User: My target is the Arf-GAP domain of Xenopus laevis Arf-GAP with GTPase, ANK repeat and PH domain-containing protein 1.

Target: ALALQSIRNLPGNSHCVDCDAQSPDWASLNLGALMCIECSGIHRNLGTHLSRVRSLDLDDWPPELIKVMSAIGNELANSVWEGSSQGHVKPCSESPREEKERWIRAKYEQRLFLSPLPCRD

Starting nanobody: QVQLVETGGGLVQPGGSLRLSCTASGFDFSISFLHWVRQAPGKGLEWLSGIFPGAGFTFYADSVKGRFTISRDNAKNTLYLQMNSLQPDDTAVYFCAKAKSLSSPGEIAYWGQGTQVTVSS

Backbone model:
């Protein structure tokens, strides 16, 4: 309960990692990030190899998952995953679901916005 | 003091498989971005693979995608590289490496001593 509230208060966690929807209540365990319900549904369609979705409202969170979520958060996650928009426009909370899905797939399936890693060539 | 120790190298025939291990200490393993890098005789460093914290995303250089699998066991503070379908040009010293911080995952700050892998008939 208190640990989950601390997660909600991390930098960037007041808004969905993929859009600007306020007060996201869904986690991606792979990203260490919080999402709104609509974006979480799109993440579920990506498959668990890309995004394992879990509600913050569950009573029993394993301590190691709390540790990882507490160490990352939306701001840090996006410093990796949204290094450059490559000319794409990030959706907002009111954007059509199809635009959110295009953005989310470009971001995580295609890795189009990824910040540089060592010698990726 | 950050320490990374690679084991599991050796001689293997073409087409064979090998699993490298990297035992880590002196830092919080479960929330670290970790890498495998190799250096073939007379060549520069070649980044192979990286793994995001926790249950996180994996990243691969095109040269090893589909043949190599990075994984981690946070309970044992151990990083793994499963290498399949090995060929003579995979012969190299293989290094385990740690990023400087999560906010700079492409900046490698800590290296192991390396383990030799030789692929020869």
């Amino acid at each position: 309960a208190l640990a989950l509230q601390s997660i909600r208060n991390l930098p960037g966690n007041s808004h969905c990692v993929d859009c600007d929807a306020q007060s996201p209540d869904w986690a991606s365990l792979n990203l260490g990030a919080l999402m709104c319900i609509e974006c979480s549904g799109i993440h579920r369609n990506l498959g668990t190899h890309l995004s394992r979705v879990r509600s913050l409202d569950l009573d029993d969170w394993p301590p190691e998952l709390i540790k990882v979520m507490s160490a990352i958060g939306n701001e840090l996650a996006n410093s990796v995953w949204e290094g450059s928009s490559q000319g794409h426009v990030k959706p907002c909370s009111e954007s059509p679901r199809e635009e959110k899905e295009r953005w989310i797939r470009a971001k995580y399936e295609q890795r189009l916005f990824l910040s540089p890693l060592p010698c990726r060539d | 003091q950050v320490q990374l120790v690679e084991t599991g190298g050796g001689l293997v025939q073409p087409g064979g498989s090998l699993r490298l291990s990297c035992t880590a200490s002196g830092f919080d393993f479960s929330i670290s971005f970790l890498h495998w890098v190799r250096q073939a005789p007379g060549k520069g460093l070649e980044w192979l693979s990286g793994i995001f914290p926790g249950a996180g995303f994996t990243f691969y250089a095109d040269s090893v995608k589909g043949r190599f699998t990075i994984s981690r066991d946070n309970a044992k503070n151990t990083l793994y590289l499963q290498m399949n379908s090995l060929q003579p040009d995979d012969t190299a010293v293989y290094f385990c490496a740690k990023a400087k911080s999560l906010s700079s995952p492409g900046e490698i700050a800590y290296w192991g001593q390396g383990t030799q892998v030789t692929v020869s008939s």

How does the nanobody sit?

Reply: With each chain numbered sequentially, CDR1 meets a target helix: binder D28 forms a salt bridge with target K67, and binder I31 rests on target K67 and A71. In CDR2, F52, F57 and F59 cover a hydrophobic surface including target L31, I72, V80, W81 and L114. CDR3 and framework W47 reach the target loop around P118. These structures and all outcomes are computed, so treat them as plausible estimates rather than measurements.

User: What about G54L, T58Y and G106F? Binder G54 grazes target V68, T58's backbone hydrogen-bonds to target R111, and G106 skims target P116 to P118.

Reply: Predicted binding is weaker than for the start. No reliable pose emerges, so contacts cannot explain why.

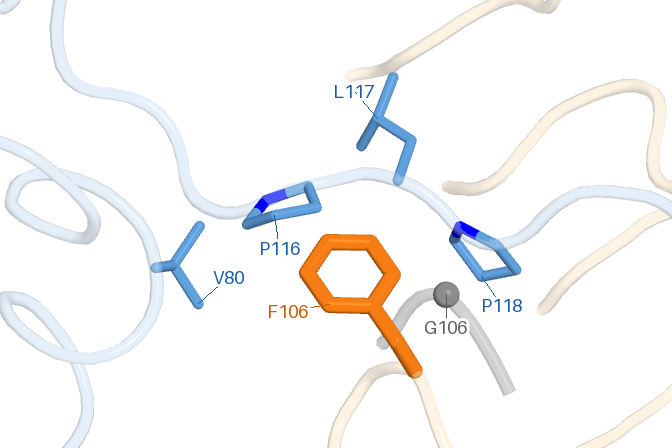
G106F near target V80, P116, L117 and P118, with the old side chain gray, the new one orange and target residues blue. Throughout, dashed lines are the polar contacts of just the one model drawn; some don't hold up in repeat predictions, and the text doesn't count them.

User: And those swaps plus S30L, where the serine only brushes target K67 and V68?

Reply: Predicted binding is about level with the start, which stays the running best. Binder L30 meets target E64 and V68, L54 also meets V68, and F106 covers target V80, L117 and P118. Only S30L separates this from the previous variant, so its helix contact probably offsets the others' combined cost.

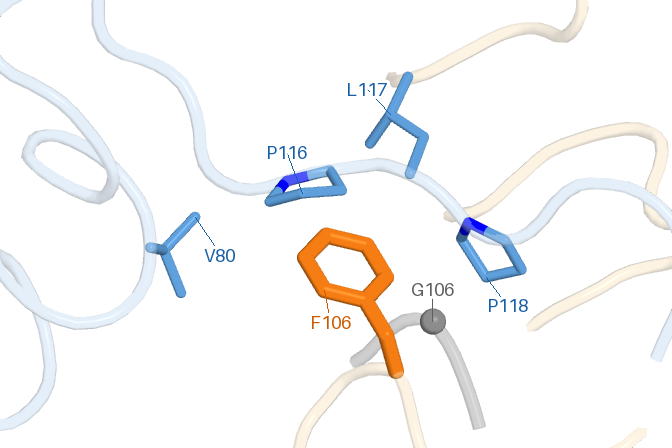
G106F beside target V80, P116, L117 and P118.

User: What does P105R do? The proline lies against target L117.

Reply: It leaves predicted binding essentially unchanged and is not kept. The arginine adds target V80 and hydrogen-bonds to the backbone of target S115 and P116, but binder L102 loses target L76, perhaps cancelling the gain.

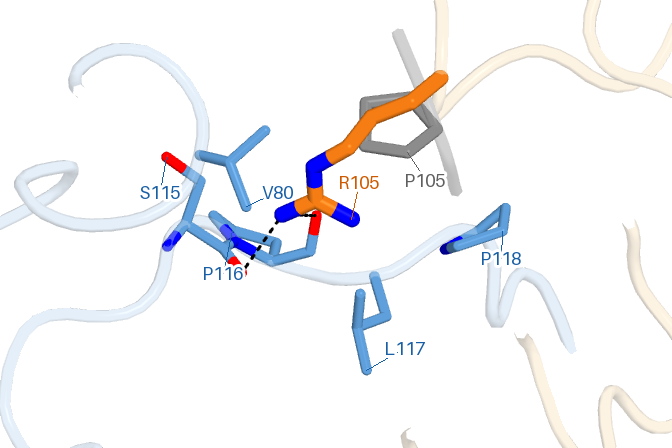
P105R with target V80 and S115 to P118.

User: Suppose that proline takes P105M instead, alongside S30L and T58Y?

Reply: This is predicted to stabilize the complex and becomes the running best. Binder M105 touches target V80, L114, S115 and L117, L30 lies along target E64, K67 and V68, and Y58 retains the backbone bond. Broader nonpolar coverage may help, though no swap is isolated.

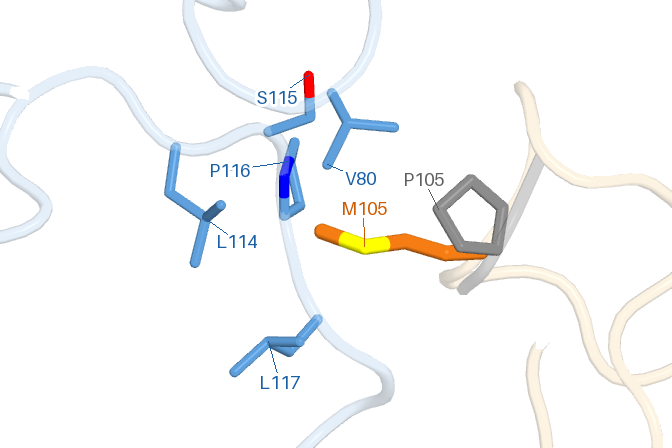
P105M with target V80 and L114 to L117.

User: How about adding F52G, A55G, L102M and G106F? Binder F52 contacts target L31, I72 and V80, A55 target N30, and L102 target L76, while G106 skims target P116 to P118.

Reply: Predicted binding is stronger, and all four swaps join the running best. The pose shifts: binder G52 has no lasting contact, F57 gains target I72 and A77, and G56 forms a backbone hydrogen bond with target N30. Binder M102 holds target L76, and F106 covers target L117 and P118. Trimming CDR2 may let it settle differently, but the credit belongs to the set.

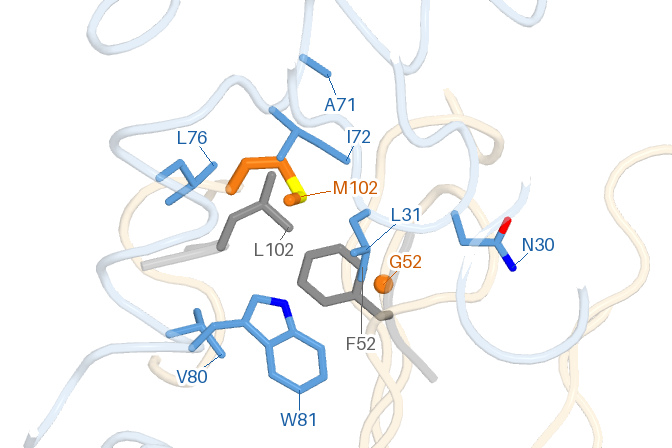
L102M and F52G among target L31, I72, L76 and V80.

User: Binder G54 now lightly touches target L29, N30 and V68. What happens with G54S?

Reply: Predicted binding is far weaker, with no dependable pose. A hydroxyl may be poorly satisfied beside these largely nonpolar neighbours, while covering little of them.

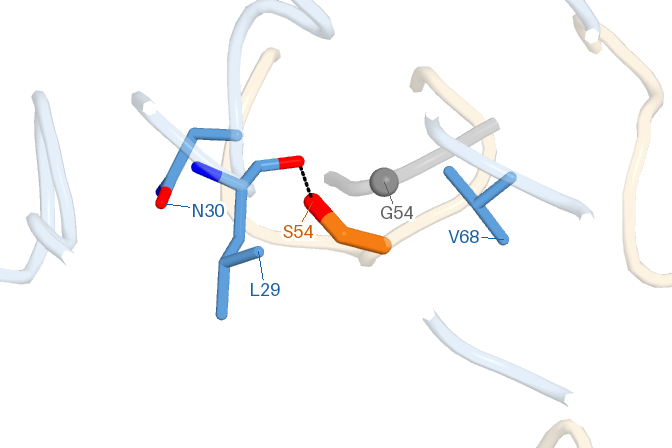
G54S near target L29, N30 and V68.

User: And G54F at the same glycine?

Reply: Predicted binding hardly moves, so glycine stays. The ring reaches target L29, R52, L65 and V68, while binder L30 loses target K67. Fitting such a bulky group may cost what its packing earns.

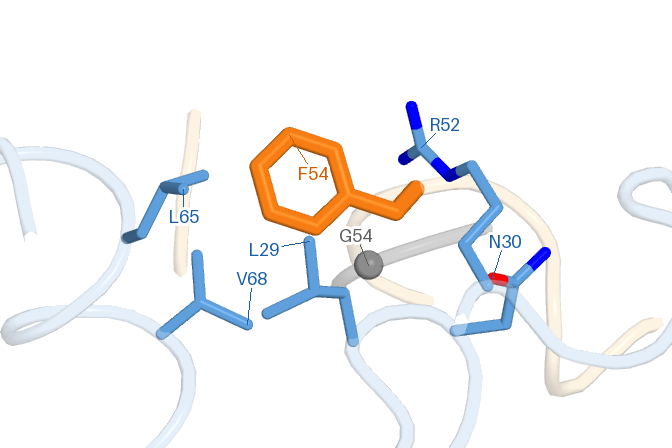
G54F with target L29, N30, R52, L65 and V68.

User: What of L30S, P53F, Y58T and M105P? Binder L30 contacts target E64, K67 and V68, P53 grazes target N30, V68 and I72, Y58 leans on target R111, and M105 on target L76 and V80.

Reply: They are predicted to destabilize the complex greatly, leaving its pose uncertain. Undoing three earlier swaps probably removes useful packing, though P53F could also disturb CDR2.

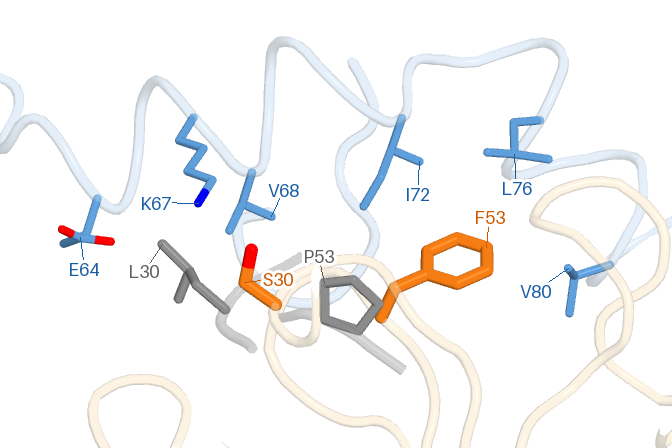
P53F and L30S with target E64, K67, V68 and I72.

User: Consider D28Q, L30K, G54N and M105W. These replace the aspartate paired with target K67, the leucine and glycine by target V68, and the methionine on target L76 and V80.

Reply: Predicted binding is much weaker, and no trustworthy pose results. Losing the salt bridge while placing a lysine near target K67 may be unfavorable, but any of the swaps could contribute.

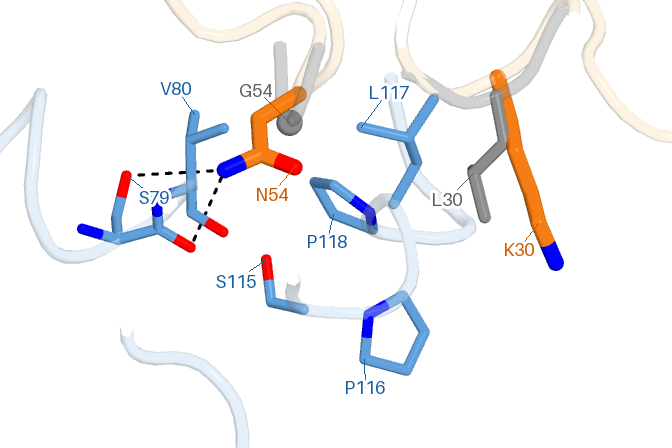
G54N and L30K, with the old binder overlaid on the new pose, near target S79, V80 and S115 to P118.

User: What about F57I, S103F and F106W? Binder F57 sits among target L31, I72, A77, V80 and W81, S103 brushes target L76, and F106 covers target L117 and P118.

Reply: A large destabilization is predicted, without a clear pose. Isoleucine may fail to fill the ring's broad hydrophobic site, or the enlarged CDR3 side chains may crowd the interface.

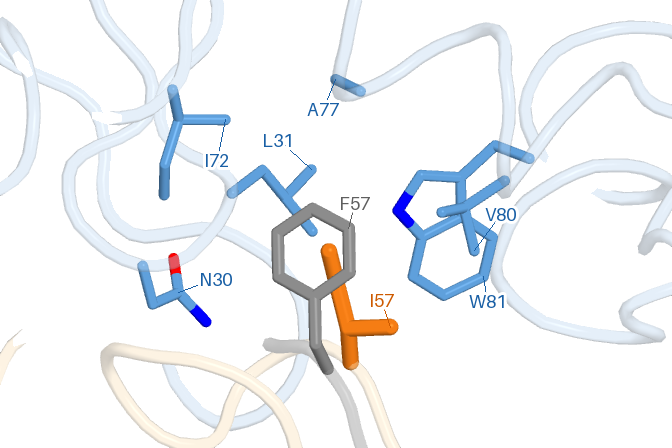
F57I among target L31, I72, A77, V80 and W81.

User: And I31Y, G55K and S103M? Binder I31 rests on target K67 and A71, while G55 just reaches target N30 and S103 target L76.

Reply: This variant's predicted binding is far weaker. Its placement is unresolved, so crowding by the larger side chains is only a guess.

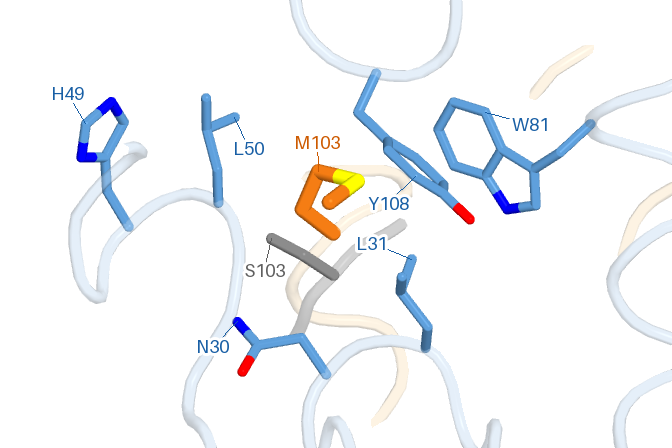
S103M, with the old binder overlaid on the new pose, near target N30, L31, L50 and W81.

User: How do L30F, G54T, F57I and Y58D fare? The old leucine and glycine border target V68, the phenylalanine target W81, and the tyrosine target R111.

Reply: They are predicted to destabilize the complex severely. No pose is convincing, though the loss of neighbouring aromatic rings in CDR2 is a plausible cause.

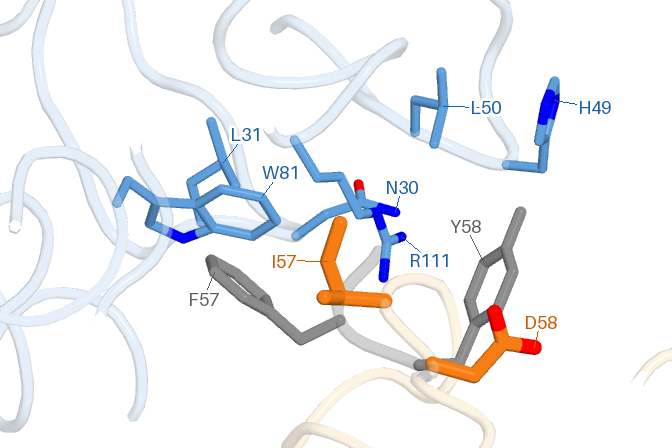
F57I and Y58D, with the old binder overlaid on the new pose, near target L31, L50, W81 and R111.

User: What if F57I comes with P53A and G54Y, whose old residues both graze target N30 and V68?

Reply: Predicted binding is again much weaker. Binder Y54 lies against target L29, N30, L65 and V68 and hydrogen-bonds to target R52. However, binder I57 retains only target W81, and G56 loses its backbone bond to target N30. Those central losses probably outweigh the gains.

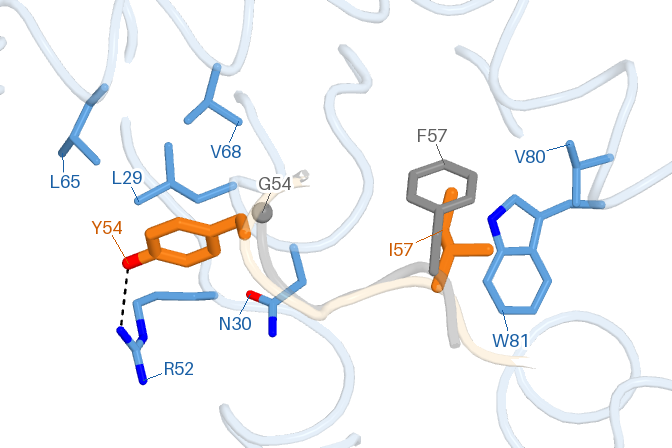
F57I and G54Y with target L29, R52, V68 and W81.

User: And P53F, M105P and F106L? Binder P53 skims target N30, V68 and I72, M105 contacts target L76 and V80, and F106 target L117 and P118.

Reply: The complex is predicted to be far less stable. Binder F53 reaches target I72 and L76, but P105 lacks target V80, L106 lacks target L117, and F57 loses target I72. Thinner CDR3 packing may be part of the cost.

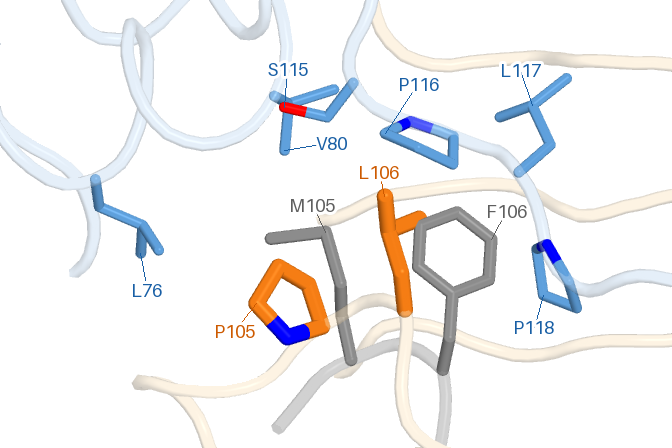
F106L and M105P with target L76, V80, L117 and P118.

User: Binder Y58 lies against target R111 and bonds to it through the backbone. What does Y58G alone do?

Reply: Predicted binding becomes far weaker, and the pose is uncertain. Glycine could still offer the backbone bond, so lost side-chain packing or a floppier backbone is the likelier cause.

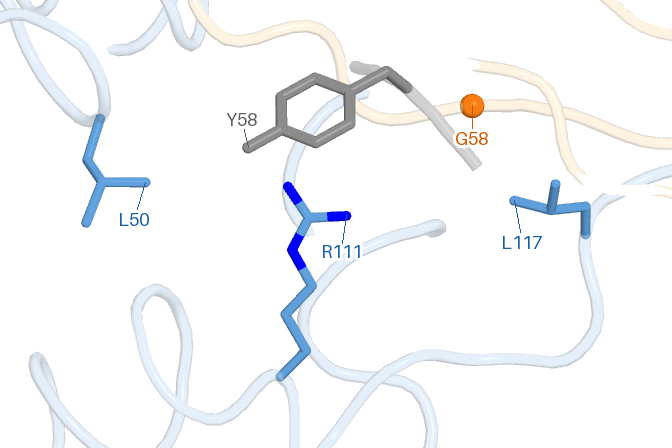
Y58G near target L50, R111 and L117.

User: What about I31E, F57L, F59Y and M105W? Binder I31 touches target K67 and A71. The others all contact target V80, with F59 also on target L114 and L117.

Reply: Together they are predicted to destabilize the complex greatly. With no credible pose and several hydrophobic contacts altered at once, the cause cannot be assigned.

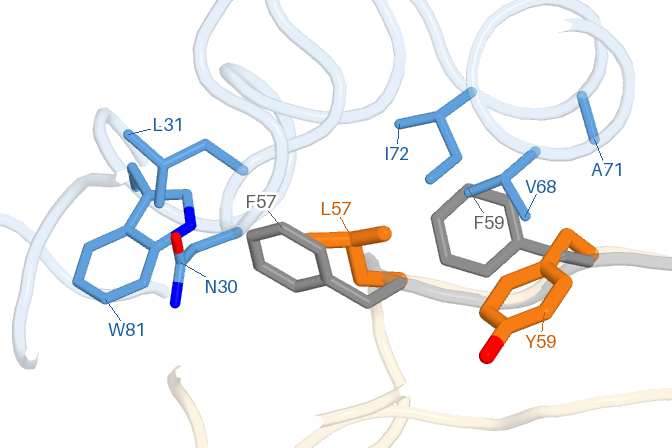
F57L and F59Y, with the old binder overlaid on the new pose, near target L31, V68, I72 and W81.

User: And G54L alone, at the glycine grazing target L29, N30 and V68?

Reply: Predicted binding is stronger, making this the running best. Leucine sits firmly against those same residues, while binder M102 moves from target L76 to I72. It seems to offer nonpolar coverage that serine lacks, without phenylalanine's rigid bulk. Earlier combinations containing G54L did not beat the start, so context may matter.

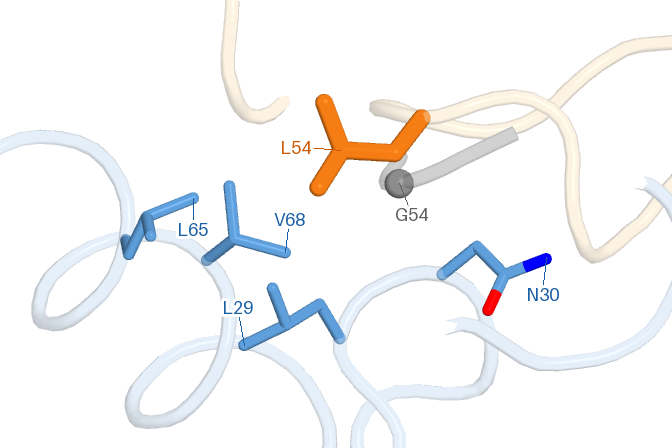
G54L with target L29, N30, L65 and V68.

User: Binder I31 now contacts target K67, V68 and A71. What does I31D do?

Reply: It makes predicted binding far weaker, with no settled pose. Despite the nearby lysine, burying a charge against valine and alanine is probably costly.

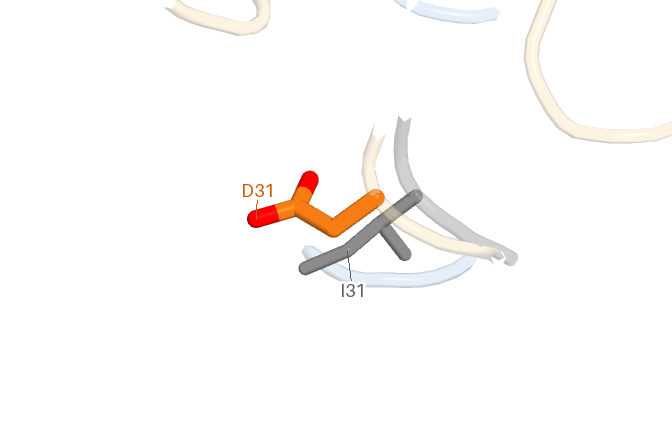
I31D, with the old binder overlaid on the new pose and no target residue close enough to draw.

User: How about the uncharged I31Q at that same helix contact?

Reply: It too is predicted to destabilize the complex sharply, and its pose is unreliable. Charge alone therefore seems an insufficient explanation: the site appears to favor a compact hydrophobic side chain.

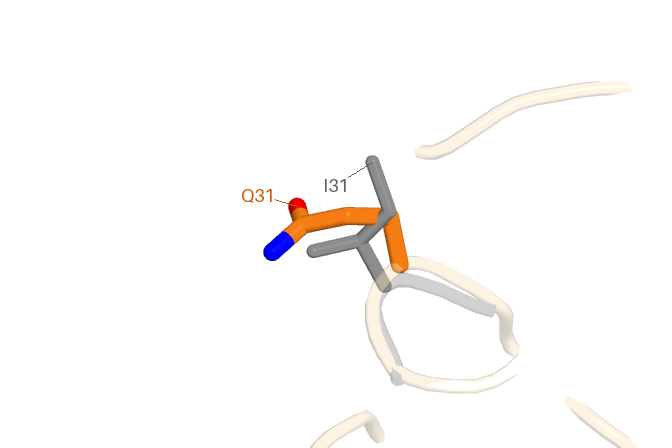
I31Q, with the old binder overlaid on the new pose and no target residue within drawing range.

User: Which variant is best overall, and what does this target want?

Reply: The best carries S30L, F52G, G54L, A55G, T58Y, L102M, P105M and G106F. Its predicted binding is far stronger than the start's, and its interface is modelled with confidence.

Final nanobody: QVQLVETGGGLVQPGGSLRLSCTASGFDFLISFLHWVRQAPGKGLEWLSGIGPLGGFYFYADSVKGRFTISRDNAKNTLYLQMNSLQPDDTAVYFCAKAKSMSSMFEIAYWGQGTQVTVSS

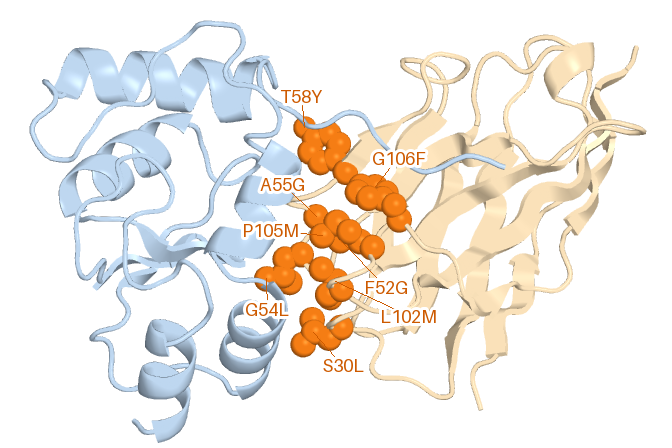
The whole final complex, with the target pale blue, the binder pale orange and side chains differing from the start as orange spheres.

The predictions favor broad hydrophobic coverage. Single swaps give the clearest support to binder I31 on the target helix, L54 against target L29, N30 and V68, and Y58 on target R111.

Combined swaps and contacts also favor binder L30 by target V68, aromatic F57 and F59 around target V80, flexible M102 and M105 over target I72, L76 and V80, and F106 on target L117 and P118. Acidic binder D28 pairs with target K67, and glycines at binder 52 and 55 may give CDR2 room.

In the binder, the predictions argue against polar side chains at 31, serine at 54 and glycine at 58, and, less directly, against replacing the ring at 57 with an aliphatic group.